Q: A lone tyrosine stands among lysines and arginines on the helical face of this target, small ribosomal subunit protein bS20 from Candidatus Omnitrophota.

The target sequence is MPQRKCASKRLRVDKTRSLANAEKRSQIKKEIKNFRSLVTQGKIDEAKAQLKAVFAKLDRAVSKGILHKNTASRRKSYLSRVLNKKA

The starting minibinder, 92 residues long, is SKEEIVKEFEKRIDKMLKRSKDSSKDKIIDEYFDAVIEFFIDFELDEDVVEKIFDKLEILDYLLDEYKDLSPEELRKILIKNEKEIIMIILQ

The predicted pose of the binder on its target:
């Protein structure tokens, strides 16, 4: 039953890649949390700089296939509006 | 309260779906995502909740890529299913 052995090996490889992607997604979420903290503290200039860094990471995640392009676009829009509402 | 927040979310999505009954699929999709994001902003949802909901919206994005030939009726059923998943996140 070569398909079952191939499927088992592929499941282990896919799990490793999925964990690596989860780590990259978690890093992006941490940077978004940092951005939100800066906005809450009223540190608007620092928040703007952090937002540019978050945008670059979102774009990079899309190019690597880690994040859907539409989700990335909507996250950018949401984060911009969070900044503008407080500013 | 969480219950009041969910009631308002359901009202917004229901209103959006009713006003879009003759709209193109692309417009229905755009209006759904816009309604969800406007809801985040208007109710100042906690960041952890918003992040969980974005995870569900990403799954929806991939599903919509896979099923490009949906009828508007099938699309609405998929959006309502996603709405229910979001409601579960808000209430947890």
């Amino acid at each position: 039953m070569p398909q079952r052995k191939c499927a088992s090996k592929r499941l282990r490889v896919d799990k490793t890649r999925s964990l690596a992607n989860a780590e990259k997604r978690s890093q992006i979420k941490k940077e978004i949390k940092n951005f939100r903290s800066l906005v809450t503290q009223g540190k608007i200039d620092e928040a703007k700089a952090q937002l540019k860094a978050v945008f670059a990471k979102l774009d990079r995640a899309v190019s690597k296939g880690i994040l859907h392009k539409n989700t990335a676009s909507r996250r950018k829009s949401y984060l911009s509006r969070v900044l503008n509402k407080k500013a | 309260s969480k219950e009041e927040i969910v009631k308002e979310f359901e009202k917004r999505i229901d209103k959006m779906l009713k006003r879009s009954k003759d709209s193109s699929k692309d417009k229905i999709i755009d209006e759904y995502f816009d309604a969800v994001i406007e809801f985040f902003i208007d109710f100042e949802l906690d960041e952890d909740v918003v992040e969980k909901i974005f995870d569900k919206l990403e799954i929806l994005d991939y599903l919509l890529d896979e099923y490009k030939d949906l009828s508007p009726e099938e699309l609405r059923k998929i959006l309502i299913k996603n709405e229910k998943e979001i409601i579960m996140i808000i209430l947890q």

How do they meet?

A: Binder helices 2 and 3 surround target Y78 with hydrophobic side chains, while acidic residues pair with the positive charges nearby. All structures and binding outcomes here are computational predictions, and none has been measured.

Q: What does E38Q+E47I do to the binder?

A: It is expected to enhance affinity and becomes the template. In helix 3, I47 gives up glutamate's hydrogen bond to the target's K33 backbone but still lies against K33 and R36, whose long aliphatic stems may suit it. In helix 2, Q38 hydrogen-bonds to target R81, and binder D34 takes over the salt bridge. Neither mutation can be credited alone.

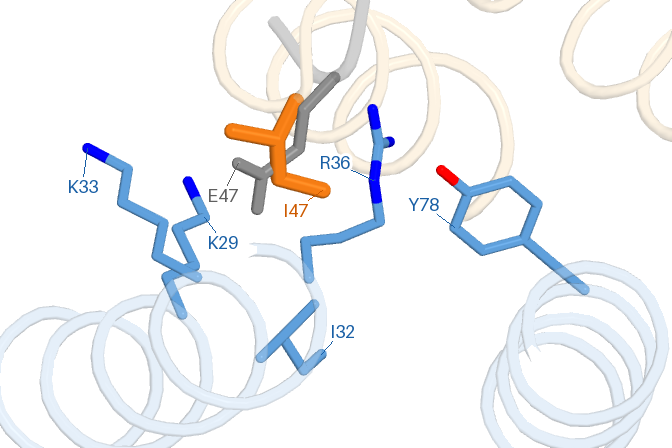
E47I near target K33 and R36, with the old side chain gray, the new one orange and target residues blue. Dashes in these pictures mark polar contacts in a single prediction; the description keeps to bonds found in a majority of the models.

Q: And E51H+D61V+Y62K+E66D?

A: Predicted affinity decreases sharply, and no reliable binding arrangement emerges. In the template, E51 and E66 pair with target R75 and R12, D61 bonds to target T71 and R74, and Y62 rests on target H68. Stripping acids and adding lysine plausibly suits this positive surface poorly.

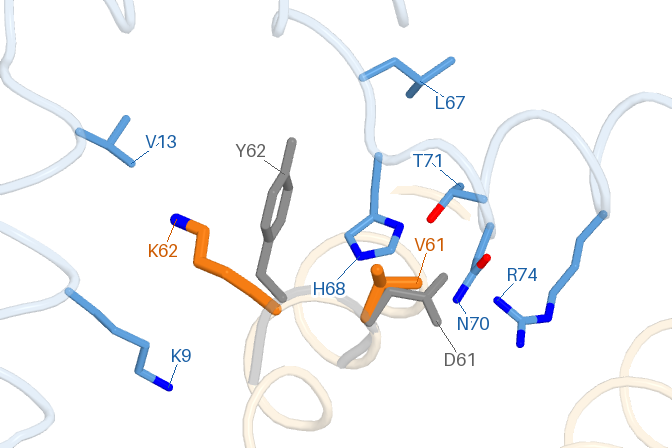
D61V and Y62K, laid onto the template's pose, near target H68, T71 and R74.

Q: How does I41V+E51H+D61Q+K77R compare?

A: It ranks higher, so all four mutations enter the template. H51 replaces the salt bridge to target R75 with a hydrogen bond, packs against target K29 and I32, and bonds to K29's backbone. Evidently histidine here need not cause the previous failure. Q61 trades bonds to target T71 for one to N70 and hydrogen-bonds to R74. The smaller V41 lets go of target V82 but retains Y78 and R81, while binder R77, in helix 4, makes no lasting contact.

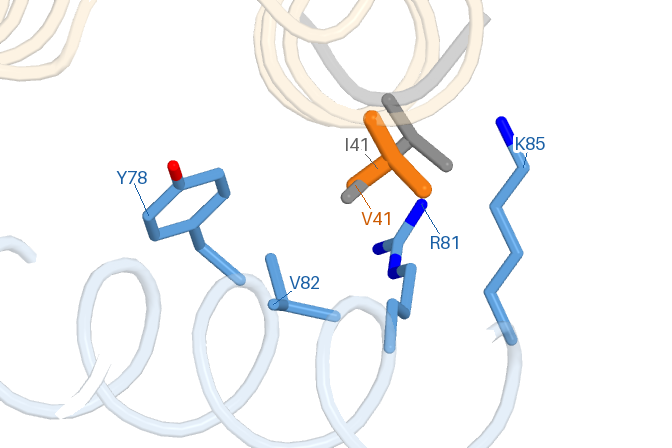
I41V beside target Y78, R81, V82 and K85.

Q: What about F40I+V41D+V50A+D55G?

A: The calculation strongly disfavors it, and the binder shifts. D41 gains salt bridges to target R81 and K85 but leaves Y78. I40 still meets that ring, A50 hardly reaches it, and G55 loses the salt bridge to target K29. The new charge pairs apparently cannot make up for the losses.

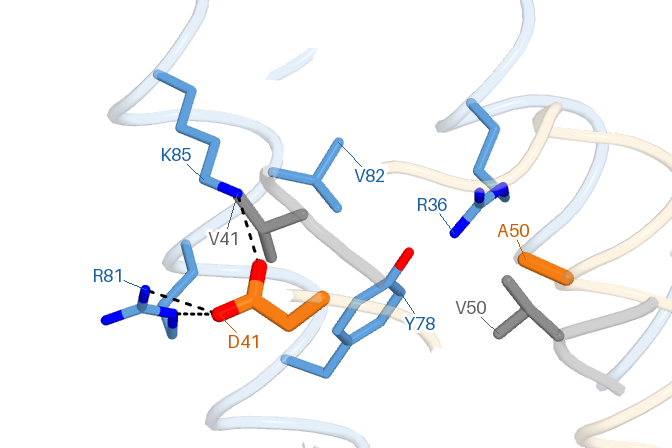
V41D and V50A around target Y78, R81 and K85.

Q: Where does I37Q+V41L land?

A: It ranks lower. I37 lay against target R74, Y78 and R81, whereas Q37 meets only R74, bonding to its backbone. L41 reaches target V82, but binder V50 loses Y78. Thinner hydrophobic cover on the tyrosine may be the cost.

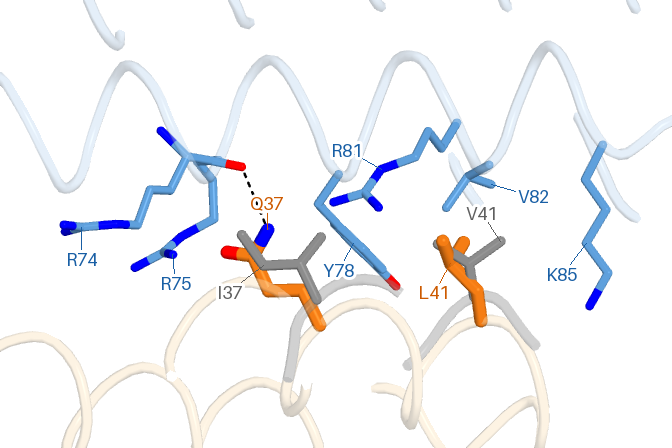
V41L and I37Q near target R74, Y78 and V82.

Q: What happens with V41W+V50I+H51Y+D65M?

A: This candidate is predicted to be highly deleterious, with no dependable model of the complex. Both valines touching target Y78 grow, as does the histidine beside target K29 and I32, so crowding is possible. Methionine also removes the carboxylate that bonded to target H68.

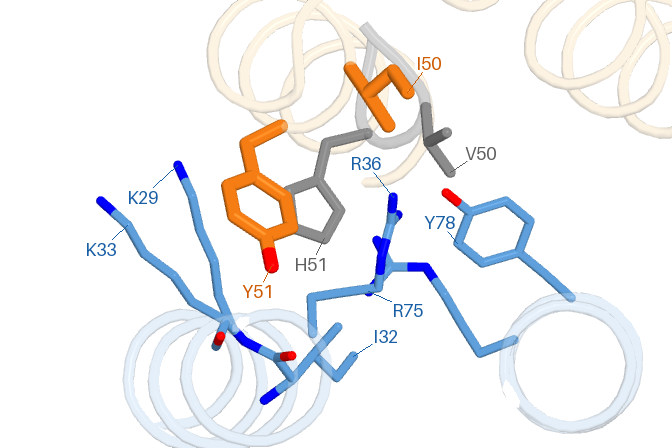
H51Y and V50I near target K29, I32 and Y78.

Q: And Q38K+Q61K?

A: A large drop in affinity is predicted, and the binder's placement becomes uncertain. The glutamines hydrogen-bonded to target R81, N70 and R74. Lysine cannot accept hydrogen bonds and probably repels both arginines.

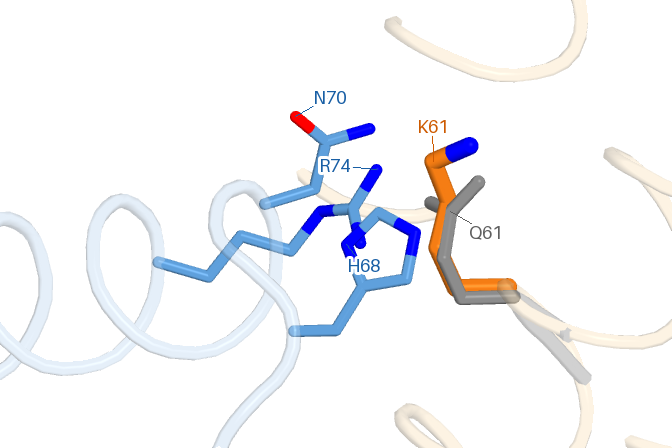
Q61K, laid onto the template's pose, near target H68, N70 and R74.

Q: How does D34A+I37Y+F40L+D55N fare?

A: It is predicted to be about neutral, and the template stays. A34 and N55 forfeit salt bridges to target R81 and K29. However, Y37 keeps contact with target R74 and Y78 and adds a hydrogen bond to R75, L40 still covers Y78, and binder D30 pairs with R74. Gains and losses may cancel.

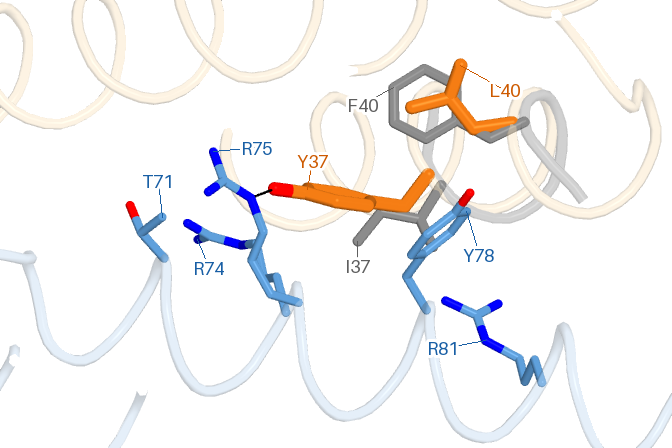
I37Y and F40L near target R74, R75 and Y78.

Q: What does V41Y+V50F do?

A: It ranks far lower and yields no trustworthy complex. Both valines already touch target Y78, so two aromatic rings may overfill the space around it.

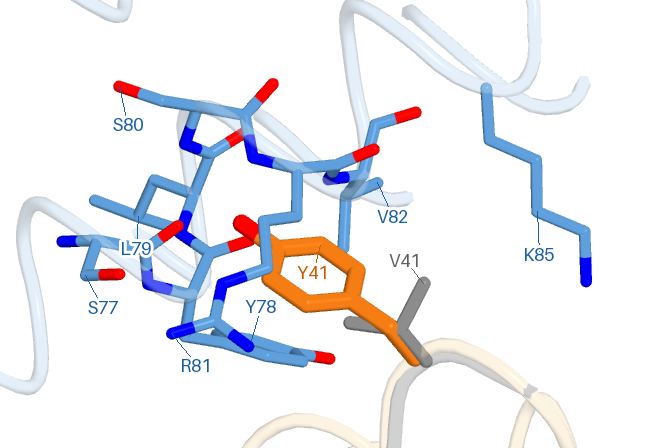
V41Y, laid onto the template's pose, near target Y78, R81 and V82.

Q: And I47V+F54H?

A: Predicted affinity falls steeply, and the binder docks differently. F54, in helix 3, spanned target R74, R75 and Y78. H54 retains only Y78 and bonds to target R36, while V47 leaves target K33 and R36 and just grazes T40. These hydrophobic side chains probably help fix the binder's orientation.

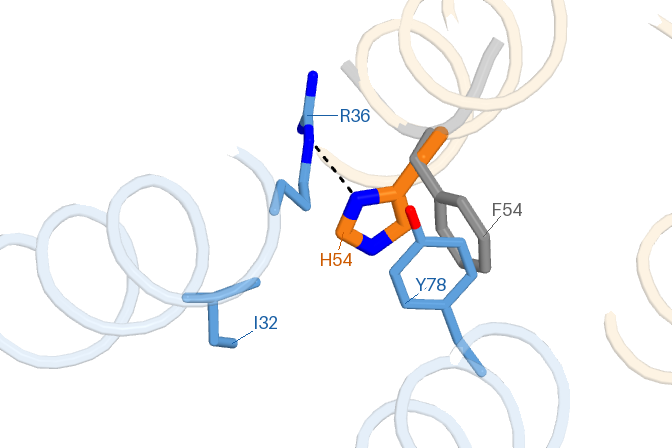
F54H, with the old binder laid onto the new pose, near target I32, R36 and Y78.

Q: What comes of D48Y+Q61F?

A: It is heavily disfavored by the calculation, with no convincing placement. Tyrosine cannot keep D48's salt bridge to target K33, nor phenylalanine Q61's hydrogen bonds to target N70 and R74. These spots seem to prefer acidic or amide partners.

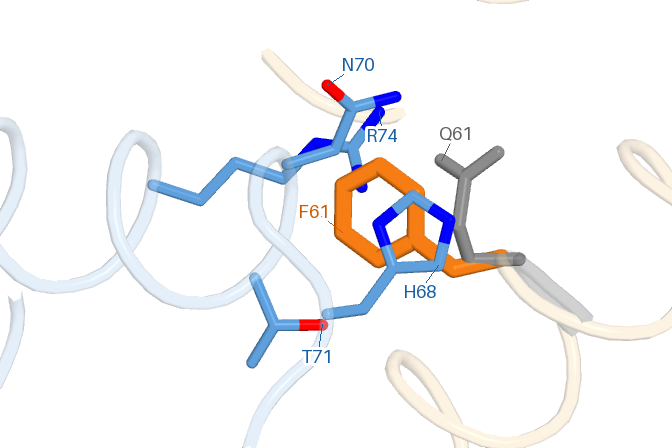
Q61F, laid onto the template's pose, near target H68, N70 and R74.

Q: What about F40A+D46E+F54A+Y62S?

A: These mutations are expected to reduce affinity greatly, and the docking is unresolved. They remove the rings of F40 and F54 from target Y78 and that of Y62 from target H68, likely leaving gaps. Loop residue D46 only brushed target R36.

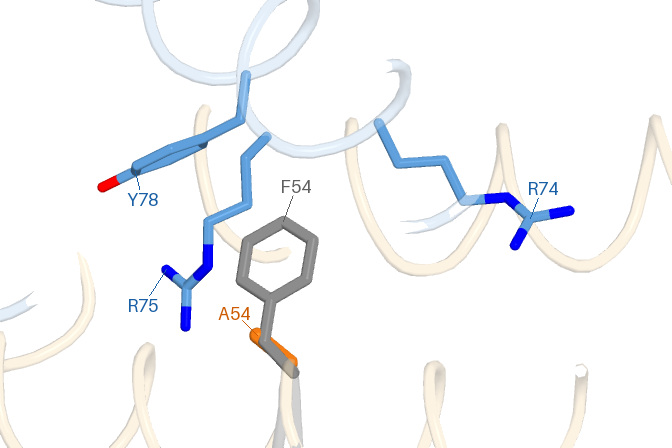
F54A, laid onto the template's pose, near target R74, R75 and Y78.

Q: And V41P+D42N+F54W+E58W?

A: The candidate ranks much lower, without a credible bound structure. W58 cannot form E58's salt bridge to target R25, W54 may crowd target Y78, and proline may distort helix 2 where it bonds to target K85. D42 scarcely met the target.

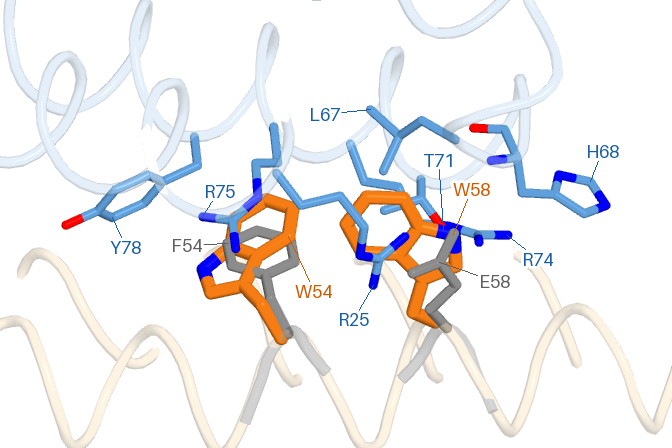
E58W and F54W, laid onto the template's pose, near target R25, T71 and Y78.

Q: How does F33E+Q38R+L45I+Y62L turn out?

A: Predicted affinity decreases. E33 adds a salt bridge to target R74, and I45 preserves a backbone bond to target R36. But R38 puts positive charge beside target R81 in place of a hydrogen bond, and L62 comes away from target H68, which may outweigh the gain.

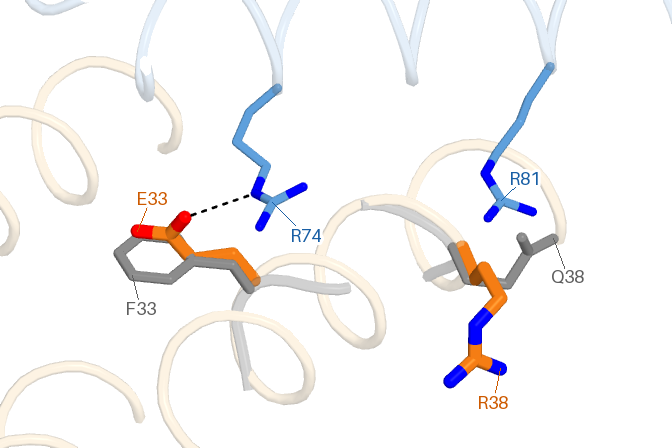
F33E and Q38R beside target R74 and R81.

Q: And F33E+D46E+I47L+Y62R?

A: It is predicted to be strongly deleterious, and no arrangement is well supported. R62 puts positive charge where tyrosine met target H68, and L47 reshapes the side chain against target K33 and R36. E33 stayed docked in the previous candidate, and position 46 is peripheral, but the cause remains unclear.

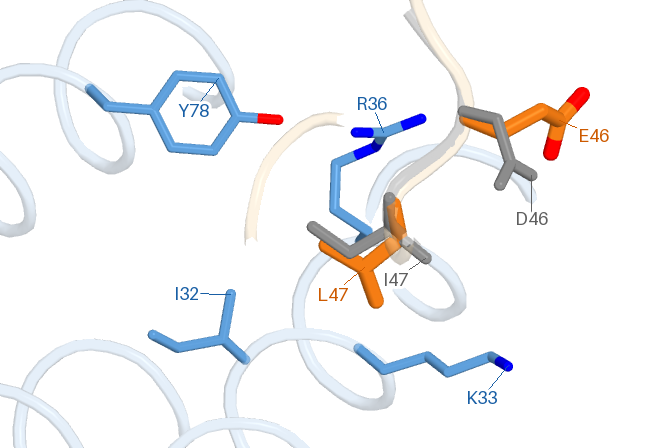
I47L and D46E, laid onto the template's pose, near target K33 and R36.

Q: What does Q38N+F40W+I47V+D55E give?

A: A much lower rank and an uncertain complex. The residues facing target R81 and R36 shorten, while those facing target Y78 and K29 grow. Each keeps its chemical class, which suggests that reach and shape matter too.

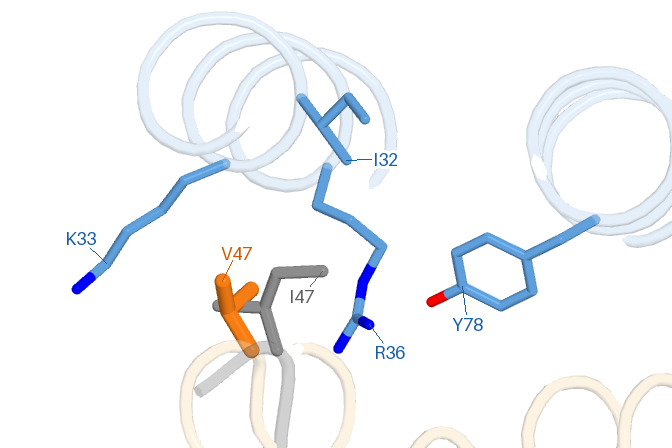
I47V, laid onto the template's pose, near target K33 and R36.

Q: What about F40Y+Q61G?

A: Affinity is expected to fall considerably. Y40 still packs against target Y78, but G61 loses glutamine's contacts with target H68, N70 and R74, and binder H51, F54 and E58 each lose a contact. Glycine may also loosen helix 3.

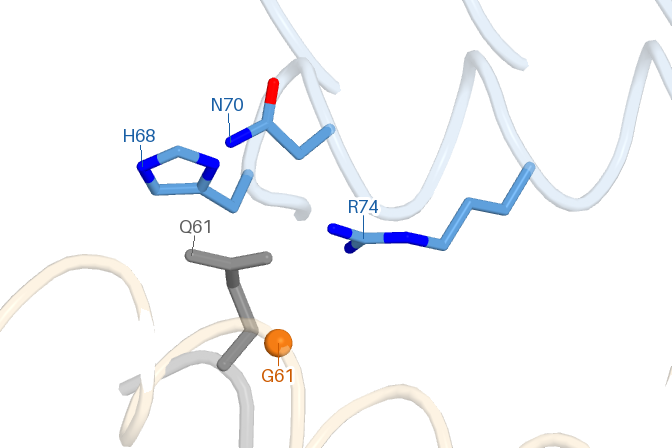
Q61G near target H68, N70 and R74.

Q: And I37F+D48Q?

A: The calculation disfavors it markedly. F37 retains target R74 and Y78 but not R81, Q48 loses the salt bridge to target K33, and binder H51 no longer bonds to target R75. Much the same losses accompanied the neutral Y37 candidate, so the contacts do not explain the size of this drop.

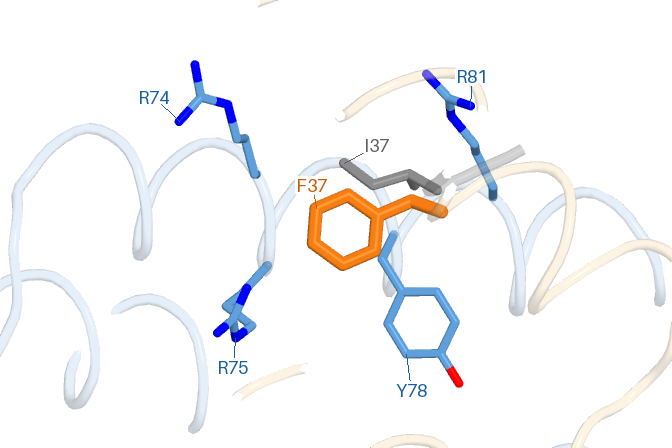
I37F near target R74, R75, Y78 and R81.

Q: Which design is best overall?

A: The template carrying E38Q+I41V+E47I+E51H+D61Q+K77R, which ranks far higher than the start and has a confidently predicted interface.

Its sequence is SKEEIVKEFEKRIDKMLKRSKDSSKDKIIDEYFDAVIQFFVDFELDIDVVHKIFDKLEILQYLLDEYKDLSPEELRRILIKNEKEIIMIILQ

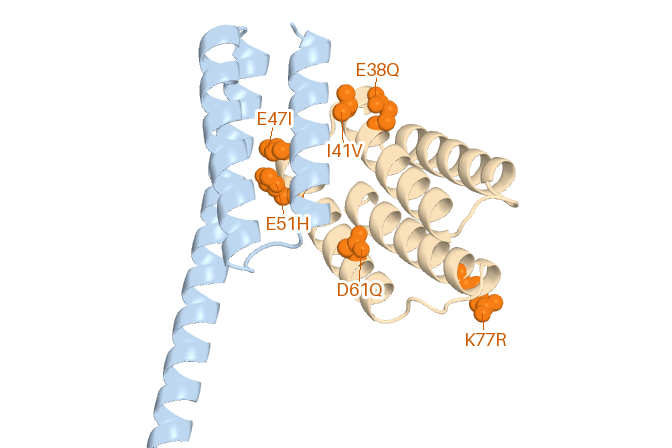
The final complex, with the target pale blue, the binder pale orange and side chains that differ from the start as orange spheres.

Q: What does this target want from a binder?

A: The predictions favor a fitted hydrophobic cradle for target Y78, formed by binder I37, F40, V41, V50 and F54, with I47 against target K33 and R36. Around it they favor hydrogen-bonding side chains: binder Q38 at target R81, H51 at R75, and Q61 at N70 and R74. Binder Y62 and D65 meet target H68, and binder acids D34, E44, D48, D55 and E58 pair with target R81, K85, K33, K29 and R25, respectively, though not every salt bridge appears essential.

Because mutations came in groups, individual preferences are inferences. The predictions argue against positive charge at binder positions 38, 61 and 62, aromatic bulk at 41 and 50, replacing F54 or I47, and trading away hydrophobic cover on target Y78 for extra salt bridges.